Interviewer: The target is the bacteriophage SP-beta YorD domain-containing protein from Bacillus cereus: MRIYILVRDDIVVAYSEDIYLDGSIEMYIEEIPNDLIDGYYKLINGEIVIDEILKEEILNSQKPPVLDEPKPNEVDVLKQQNAFLTKQVAELNLSNKVLAQQQASLLKILAEKGIL

The starting nanobody, numbered sequentially along its chain, is: QVQLQESGGGLVQAGGSLRLSCAVSGITVSDYEMYWYRQAPGKQRELVAIINIDGTTKYADSAKGRFTISRDNTKNTVYLQMDNLKPEDTAVYYCNALRGYINYWGQGTQVTVSS

Predicted structure:
């Protein structure tokens, strides 16, 4: 089937079967992937390829609501990932507060010694 | 944080009208190409309407004469006015903002047109 594909920095960002997109490329494709414009497909040397690293980044940042029951193993993995990420966010937030306190303490010492 | 929130979907009789809204925060809509897509059950997502940064518009053949895309820069909101609705217009409608390769999506709003 003929489609118009819009590509920006090698990434497929839009397509249409009947709207010509300014600056788009006309292509023939047997089947349009359902996730073609989800931000991780690239056009490299005339071929549409998936950037698997970018796909993983995007899917991990955009978890949809679960409409079907997940498999038991998937639920356990997601719970572990959520717990780990929650802990990392809390540790980063605490580290940021500690660093700010250390900077303030250092500035106070420098001011007391007349260096500032 | 960039957020696109669609609203205005619902159940409407054939021949009726709906106005979809895409309220945007975290970016300025006039700096982006703004798109409306739709996806009916078991079908591929299809582009319905475009409003370019310069304000020019384009429409899919199925939408021409019935749908109007617009934006209100003071409300940072994009609209899709849908008139003379048909059962074939039943779909989830998605708002999308594009600048360069940076692409933001809303979660979609359901439009159901009964005959």
């Amino acid at each position: 089937m003929r489609i118009y594909i819009l590509v920006r920095d090698d990434i497929v960002v839009a397509y249409s079967e009947d709207i010509y997109l300014d600056g788009s490329i006309e292509m023939y494709i047997e089947e349009i992937p359902n996730d073609l414009i989800d931000g991780y497909y690239k056009l490299i040397n005339g071929e549409i390829v998936i950037d698997e690293i970018l796909k993983e980044e995007i899917l991990n940042s955009q978890k949809p609501p679960v409409l079907d029951e997940p498999k038991p193993n998937e639920v356990d993995v997601l719970k572990q990932q959520n717990a780990f990420l929650t802990k990392q966010v809390a540790e980063l937030n605490l580290s940021n507060k500690v660093l700010a306190q250390q900077q303030a303490s250092l500035l106070k010492i420098l001011a007391e010694k007349g260096i500032l | 944080q960039v957020q696109l929130q669609e609203s205005g979907g619902g159940l409407v009789q054939a021949g009726g009208s709906l106005r979809l809204s895409c309220a945007v925060s975290g970016i300025t809509v006039s700096d982006y190409e703004m798109y409306w897509y739709r996806q009916a059950p078991g079908k591929q997502r299809e582009l319905v309407a475009i409003i370019n940064i310069d304000g020019t518009t384009k429409y899919a053949d199925s939408a021409k004469g019935r749908f109007t895309i617009s934006r209100d820069n003071t409300k940072n909101t994009v609209y899709l006015q849908m008139d003379n609705l048909k059962p074939e217009d039943t779909a989830v409608y998605y708002c999308n903002a594009l600048r360069g390769y940076i692409n933001y999506w809303g979660q979609g709003t359901q439009v159901t047109v009964s005959s």

Designer: The structures and the changes in binding described here are all computed, not measured.

Interviewer: True or false: with Leu98Tyr in CDR3, the nanobody is predicted to bind less well than its parent, the starting design.

Designer: True, it is expected to bind less well. Leu98 rests against the target's Val13, a hydrophobic strand residue. With tyrosine there, the model finds no reliable placement for the binder, perhaps because the larger, rigid ring fits poorly. The parent stays.

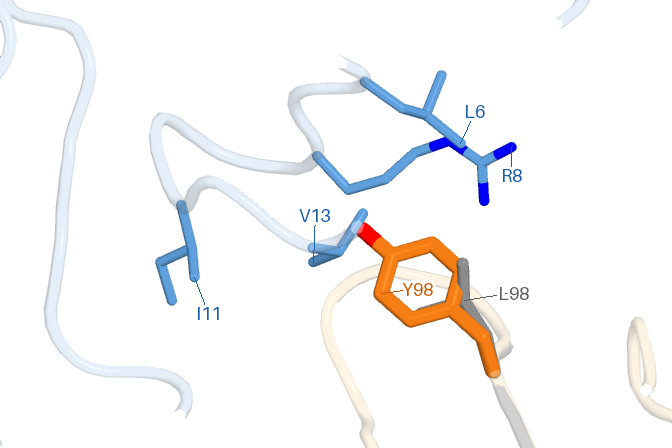
Leu98Tyr overlaid on the parent's pose near target Leu6, Arg8, Ile11 and Val13, with the old side chain gray, the new one orange and target residues blue. These views use one predicted model apiece and draw its polar contacts as dashes; the discussion ignores those that don't recur across predictions.

Interviewer: Any predicted binding penalty from Ile50Val and Tyr59Gly in CDR2, together with Gly100Tyr in CDR3?

Designer: None, and no bonus either. Positions 50 and 59 only graze the target's loop around Ile19 and Leu21, before and after. Tyr100 lies against target Arg8 and makes a backbone hydrogen bond with it, where glycine hardly reached. Those added contacts bring no net gain in this combination, so nothing is kept.

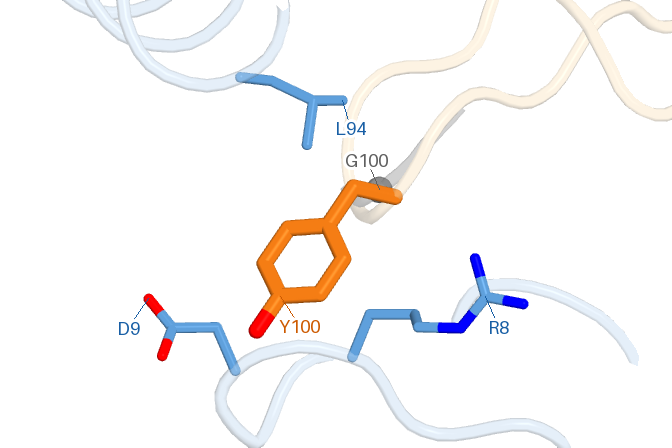
Gly100Tyr with target Arg8, Asp9 and Leu94.

Interviewer: Say whether Lys58Met in CDR2 plus Tyr101Met in CDR3 raises predicted binding.

Designer: It doesn't; it lowers it, and the docking becomes uncertain. Lys58 leans on target Ile19, hydrogen-bonds to the Tyr20 backbone and forms a salt bridge with Asp22. Methionine cannot supply those polar interactions. But Tyr101, which covers target Arg8, Asp9 and Ile11, changes too, so either mutation could be responsible.

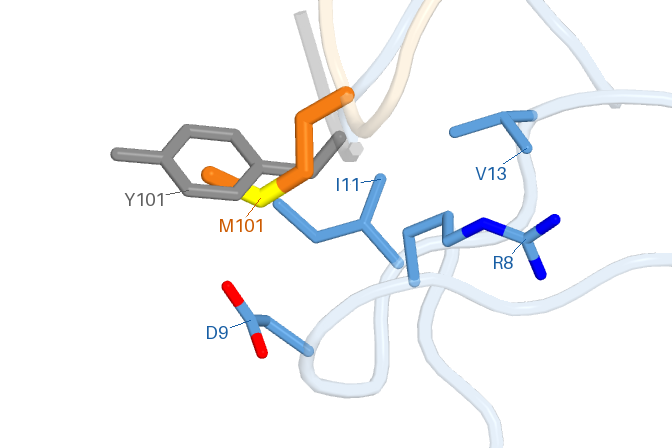
Tyr101Met with target Arg8, Asp9, Ile11 and Val13.

Interviewer: In the computational model, do Leu98Phe and Gly100Gln tighten or loosen the complex?

Designer: They loosen it, leaving no dependable pose. Again a ring replaces the leucine beside target Val13. That makes Phe98 a plausible cause, though this round cannot separate it from the glutamine replacing the small, flexible Gly100.

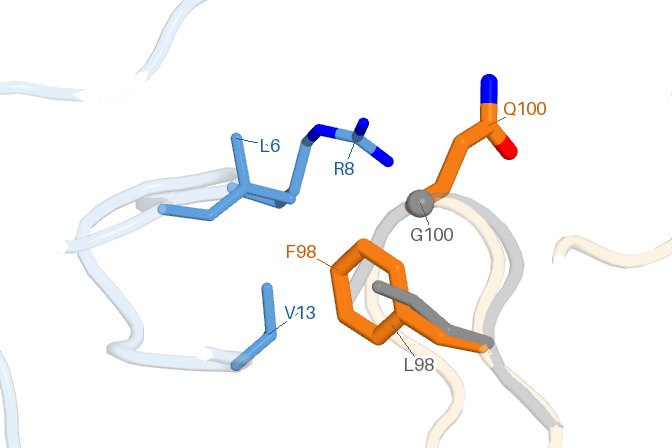
Leu98Phe and Gly100Gln overlaid on the parent's pose near target Leu6, Arg8 and Val13.

Interviewer: Hypothetically, would Tyr101Ile alone make this nanobody worse at binding or better?

Designer: Neither, by the prediction. Isoleucine touches the same target residues as tyrosine: Arg8, Asp9 and Ile11. This suggests that a branched hydrocarbon can cover the patch without a ring or hydroxyl. The parent is unchanged.

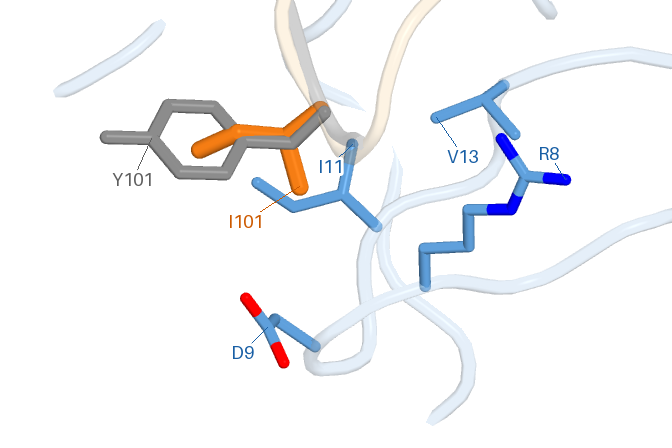
Tyr101Ile with target Arg8, Asp9, Ile11 and Val13.

Interviewer: Can you tell me whether Thr56Ile in CDR2 improves or worsens predicted binding?

Designer: Neither; it looks neutral. Neither side chain makes lasting contact with the target, so the extra hydrophobic surface presumably has nothing to bury itself against. Thr56 stays.

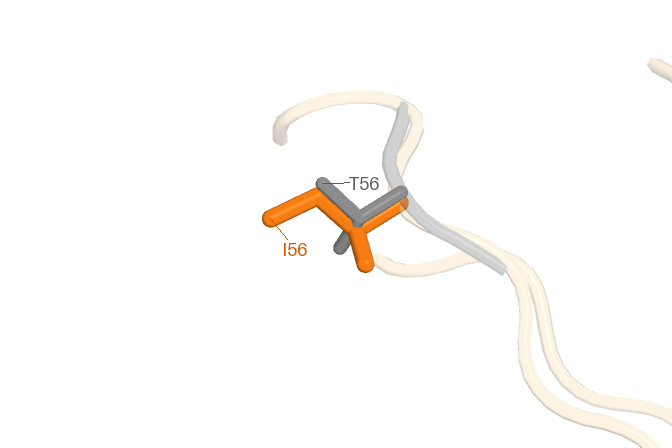
Thr56Ile, with no target residue close enough to draw.

Interviewer: True or false: with Tyr59Arg and the CDR3 mutation Asn103Gln, the modelled binder falls behind the parent.

Designer: False; it is predicted to bind about as well. Arg59 brushes target Ile19 as lightly as tyrosine does. Asn103 hydrogen-bonds to the backbone of target Val13, while the longer glutamine reaches the Ile37 backbone instead. That looks like an even trade, and neither mutation is kept.

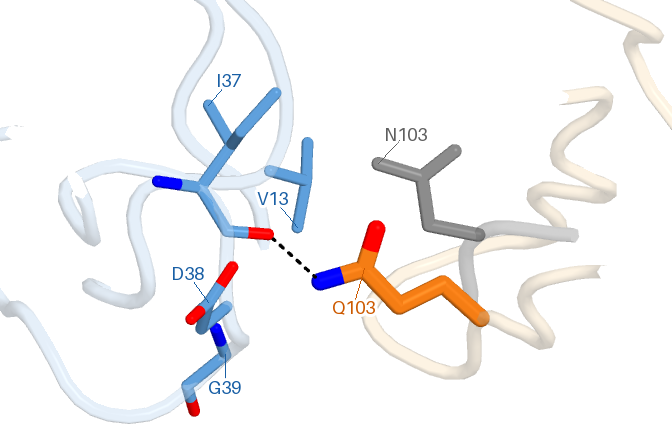
Asn103Gln with target Val13, Ile37, Asp38 and Gly39.

Interviewer: Any computed penalty from pairing Ile50Leu with Leu98Tyr?

Designer: Yes, a penalty, and the binder's position is unresolved. Ile50 only skims target Ile19 and Leu21, whereas Leu98 sits against Val13. Tyr98 is already unfavorable by itself, and the conservative swap at 50 doesn't rescue it.

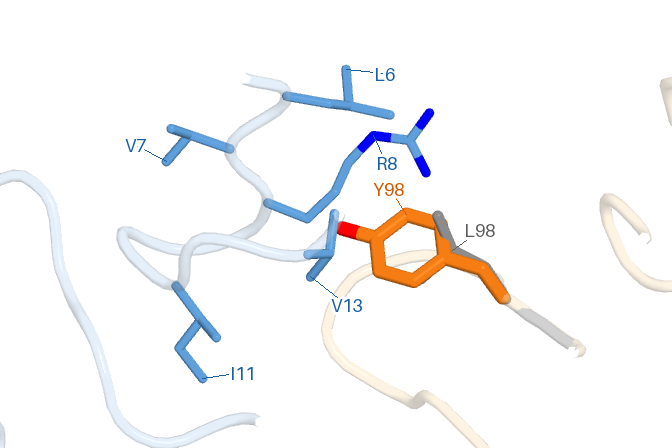
Leu98Tyr overlaid on the parent's pose near target Leu6, Val7, Arg8, Ile11 and Val13.

Interviewer: Say whether combining Tyr59Leu, Gly100Tyr and Tyr101Ile raises predicted binding.

Designer: It does, and this becomes the parent. Tyr100 lies against target Arg8 and Asp9, with a backbone hydrogen bond to Arg8 and a hydrogen bond to Asp9. Ile101 holds Arg8 and Ile11 but gives up Asp9, and Leu59 remains marginal near Ile19. Elsewhere, binder Gln39 gains a hydrogen bond to target Asn34, while binder Asn103 loses its bond to Val13.

Interviewer: Which mutation deserves the credit?

Designer: None can be singled out. Ile101 is neutral alone, and Tyr100 brings no net gain with different partners. The smaller residue at 101 may let Tyr100 settle against target Asp9, but that is an inference.

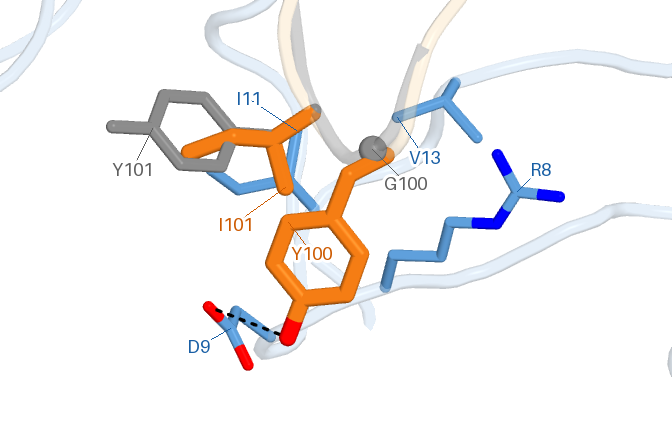
Tyr101Ile and Gly100Tyr with target Arg8, Asp9, Ile11 and Val13.

Interviewer: In the model, does Asp31Gly in CDR1 tighten or loosen this complex?

Designer: Neither; predicted binding is essentially unchanged. Position 31 has no persistent contact with the target either way, so removing its charge apparently matters little. Asp31 stays.

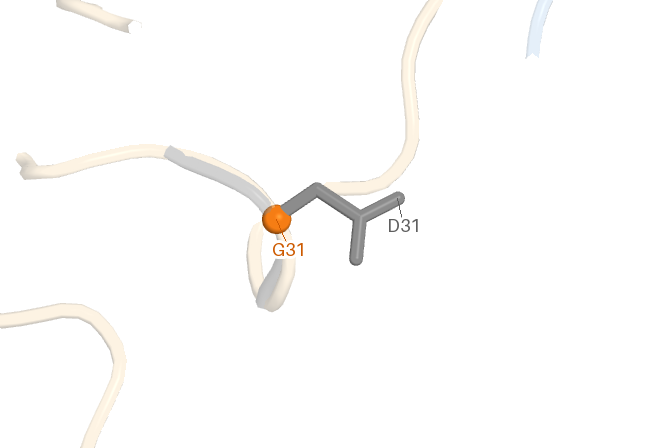
Asp31Gly, with no target residue near enough to show.

Interviewer: Would Asn52Asp in CDR2, along with Asn103Ser, be expected to make binding worse or better?

Designer: Better, and both go into the parent. The contacts don't explain it. Asn52 has no regular partner, and Asp52 brings a negative charge near target Asp22, which would ordinarily repel. Asn103, which in the parent hydrogen-bonds to the target's Ile37 backbone, becomes a serine with no stable contact. Neither mutation is tested alone.

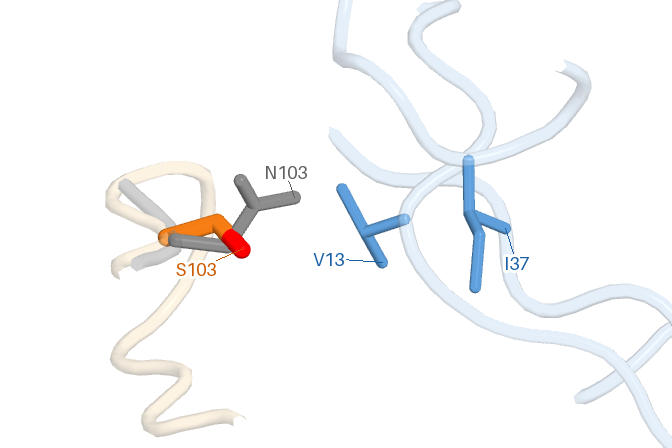
Asn103Ser with target Val13 and Ile37.

Interviewer: On this new parent, can you tell me whether Thr56Ile improves or worsens modelled binding?

Designer: Neither; it comes out neutral again. Even with Asp52 and Leu59 now in the same CDR, position 56 doesn't engage the target as threonine or isoleucine. The mutation is left out.

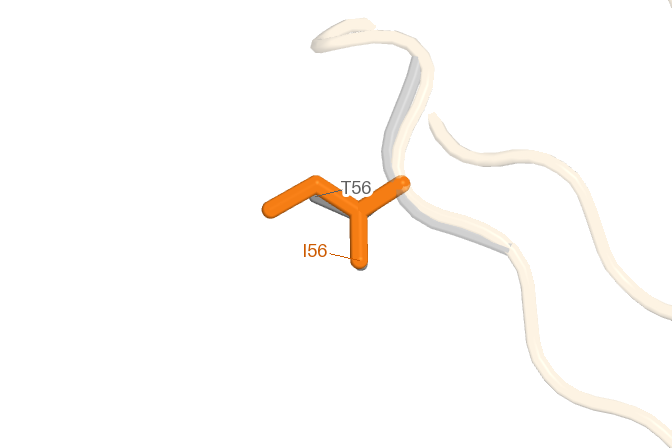
Thr56Ile in the updated binder, with no target residue within drawing range.

Interviewer: True or false: with Leu98Gln, predicted binding no longer matches the parent's.

Designer: True, it is predicted to be far weaker. Glutamine still lies against target Val13, and binder Asp61 even adds a contact with target Asp18. The likely problem is chemical: a polar amide pressed against valine gives up bonds to water and offers less hydrophobic surface than leucine. Merely touching Val13 seems not to be enough.

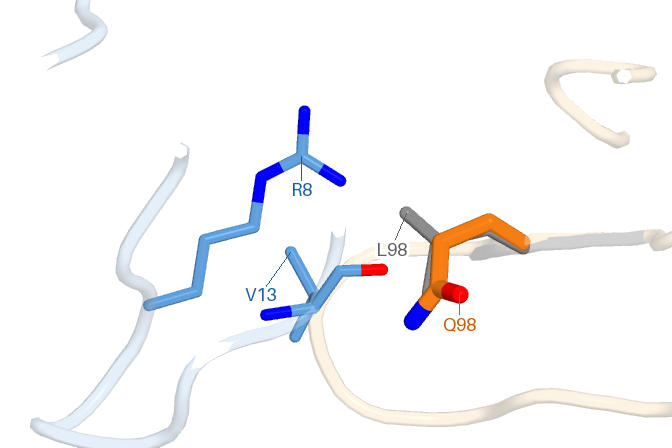
Leu98Gln with target Arg8 and Val13.

Interviewer: Any predicted penalty from Lys58Tyr with Leu98Phe?

Designer: Yes, a large one, and no trustworthy pose emerges. Tyrosine lacks the positive charge that pairs Lys58 with target Asp22, and phenylalanine again puts a ring where leucine meets target Val13. Both changes could hurt, and their shares can't be separated.

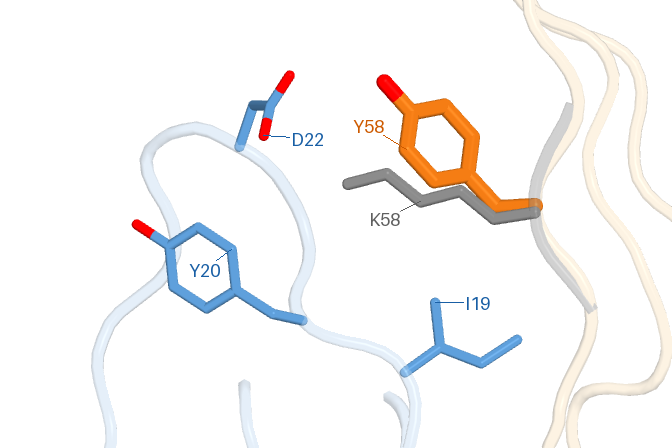
Lys58Tyr overlaid on the parent's pose near target Ile19, Tyr20 and Asp22.

Interviewer: Say whether Asn96Tyr, at the base of CDR3, raises computed binding.

Designer: It does, by a wide margin, and it joins the parent. Asn96 makes no sustained contact. Tyrosine reaches across to hydrogen-bond with the target's Val13 backbone and rest against Ile37. Its shape seems well suited, offering a ring for the hydrophobic side chain and a hydroxyl for the strand's backbone.

The binder's framework gains contacts too. Tyr37 now meets target Tyr15 and hydrogen-bonds to its backbone, and Gln44 regains a bond to the target's Ile32 backbone. As the only mutation in this round, Tyr96 can take the credit.

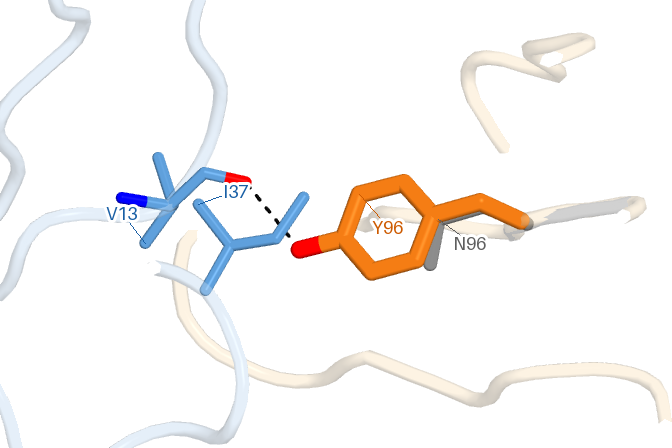
Asn96Tyr with target Val13 and Ile37.

Interviewer: In the model, do Ile50Phe, Tyr96Leu and the CDR3 mutation Arg99Trp tighten or loosen the complex?

Designer: They loosen it, and the binder shifts. Phe50 makes fuller contact with target Leu21, as does binder Tyr35, and binder Ile101 meets target Val13. Trp99, like the arginine, finds no steady partner. Leu96 loses the hydrogen bond and only brushes target Val13 and Ile37. That loss may outweigh the gains, though it isn't isolated here. The parent stays.

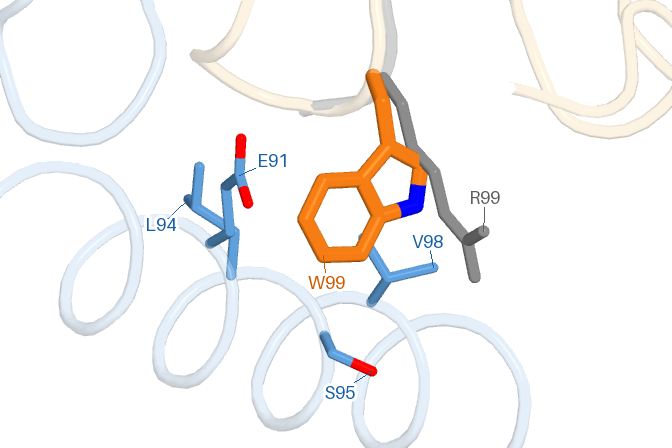
Arg99Trp with target Glu91, Leu94, Ser95 and Val98.

Interviewer: Hypothetically, with Tyr96 in place, would Leu98Tyr make binding worse or better?

Designer: Far worse, the model predicts, and it cannot settle on a pose. The stronger parent still seems to depend on leucine against target Val13. Positions 96 and 98 both meet that residue, yet tyrosine suits only 96, presumably because the available space differs.

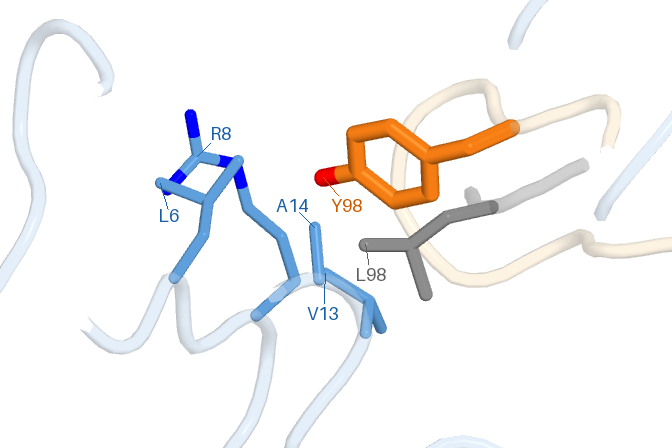
Leu98Tyr with target Leu6, Arg8, Val13 and Ala14.

Interviewer: Can you tell me whether Tyr35Arg in CDR1 plus Tyr96Ser improves or worsens predicted binding?

Designer: It worsens it greatly, with no convincing placement of the binder. Tyr35 covers target Ala14, and arginine would bring a charge to that nonpolar spot. Serine keeps a hydroxyl at 96 but is probably too short to reach target Val13 and Ile37. Either loss could contribute.

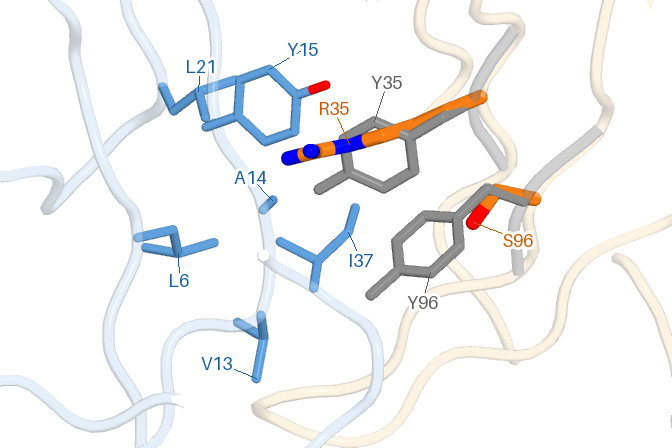
Tyr35Arg and Tyr96Ser overlaid on the parent's pose near target Val13, Ala14, Tyr15 and Ile37.

Interviewer: Which design comes out best overall?

Designer: The one carrying Asn52Asp, Tyr59Leu, Asn96Tyr, Gly100Tyr, Tyr101Ile and Asn103Ser. It is predicted to bind far better than the start, with a confidently modelled interface. Its sequence is: QVQLQESGGGLVQAGGSLRLSCAVSGITVSDYEMYWYRQAPGKQRELVAIIDIDGTTKLADSAKGRFTISRDNTKNTVYLQMDNLKPEDTAVYYCYALRYIISYWGQGTQVTVSS

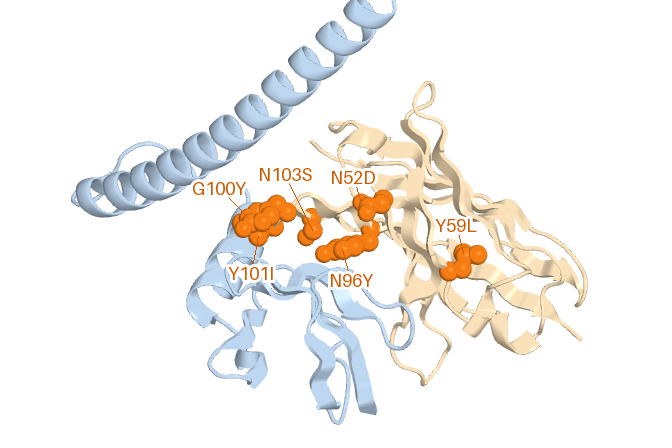
The whole final complex, with the target pale blue, the binder pale orange and side chains that differ from the start as orange spheres.

Interviewer: What does this target want from a binder?

Designer: The predictions favor close, well-fitted coverage of the target's strand around Val13. The clearest evidence is for binder Tyr96, which joins a hydrogen bond to the Val13 backbone with contact to Ile37, and for Leu98, a nonpolar, nonaromatic partner for Val13. Tyr100 with Ile101 is the favored pairing over the target's Arg8, Asp9 and Ile11.

The models also support keeping binder Lys58 as a positive partner for target Asp22, and Tyr35 over target Ala14, although neither is changed alone. Binder Glu33 pairs with target Arg8. In the framework, Tyr37 and Trp105 meet target Ile37, Leu47 and Ala60 meet Ile19, and Gln44 meets Ile32, but these positions go untested.

The predictions argue against rings or a polar amide at binder position 98, and against combinations that shrink Tyr96 or remove the charge at 58. The changes tried at 31 and 56, which don't engage the target, are expected to offer little.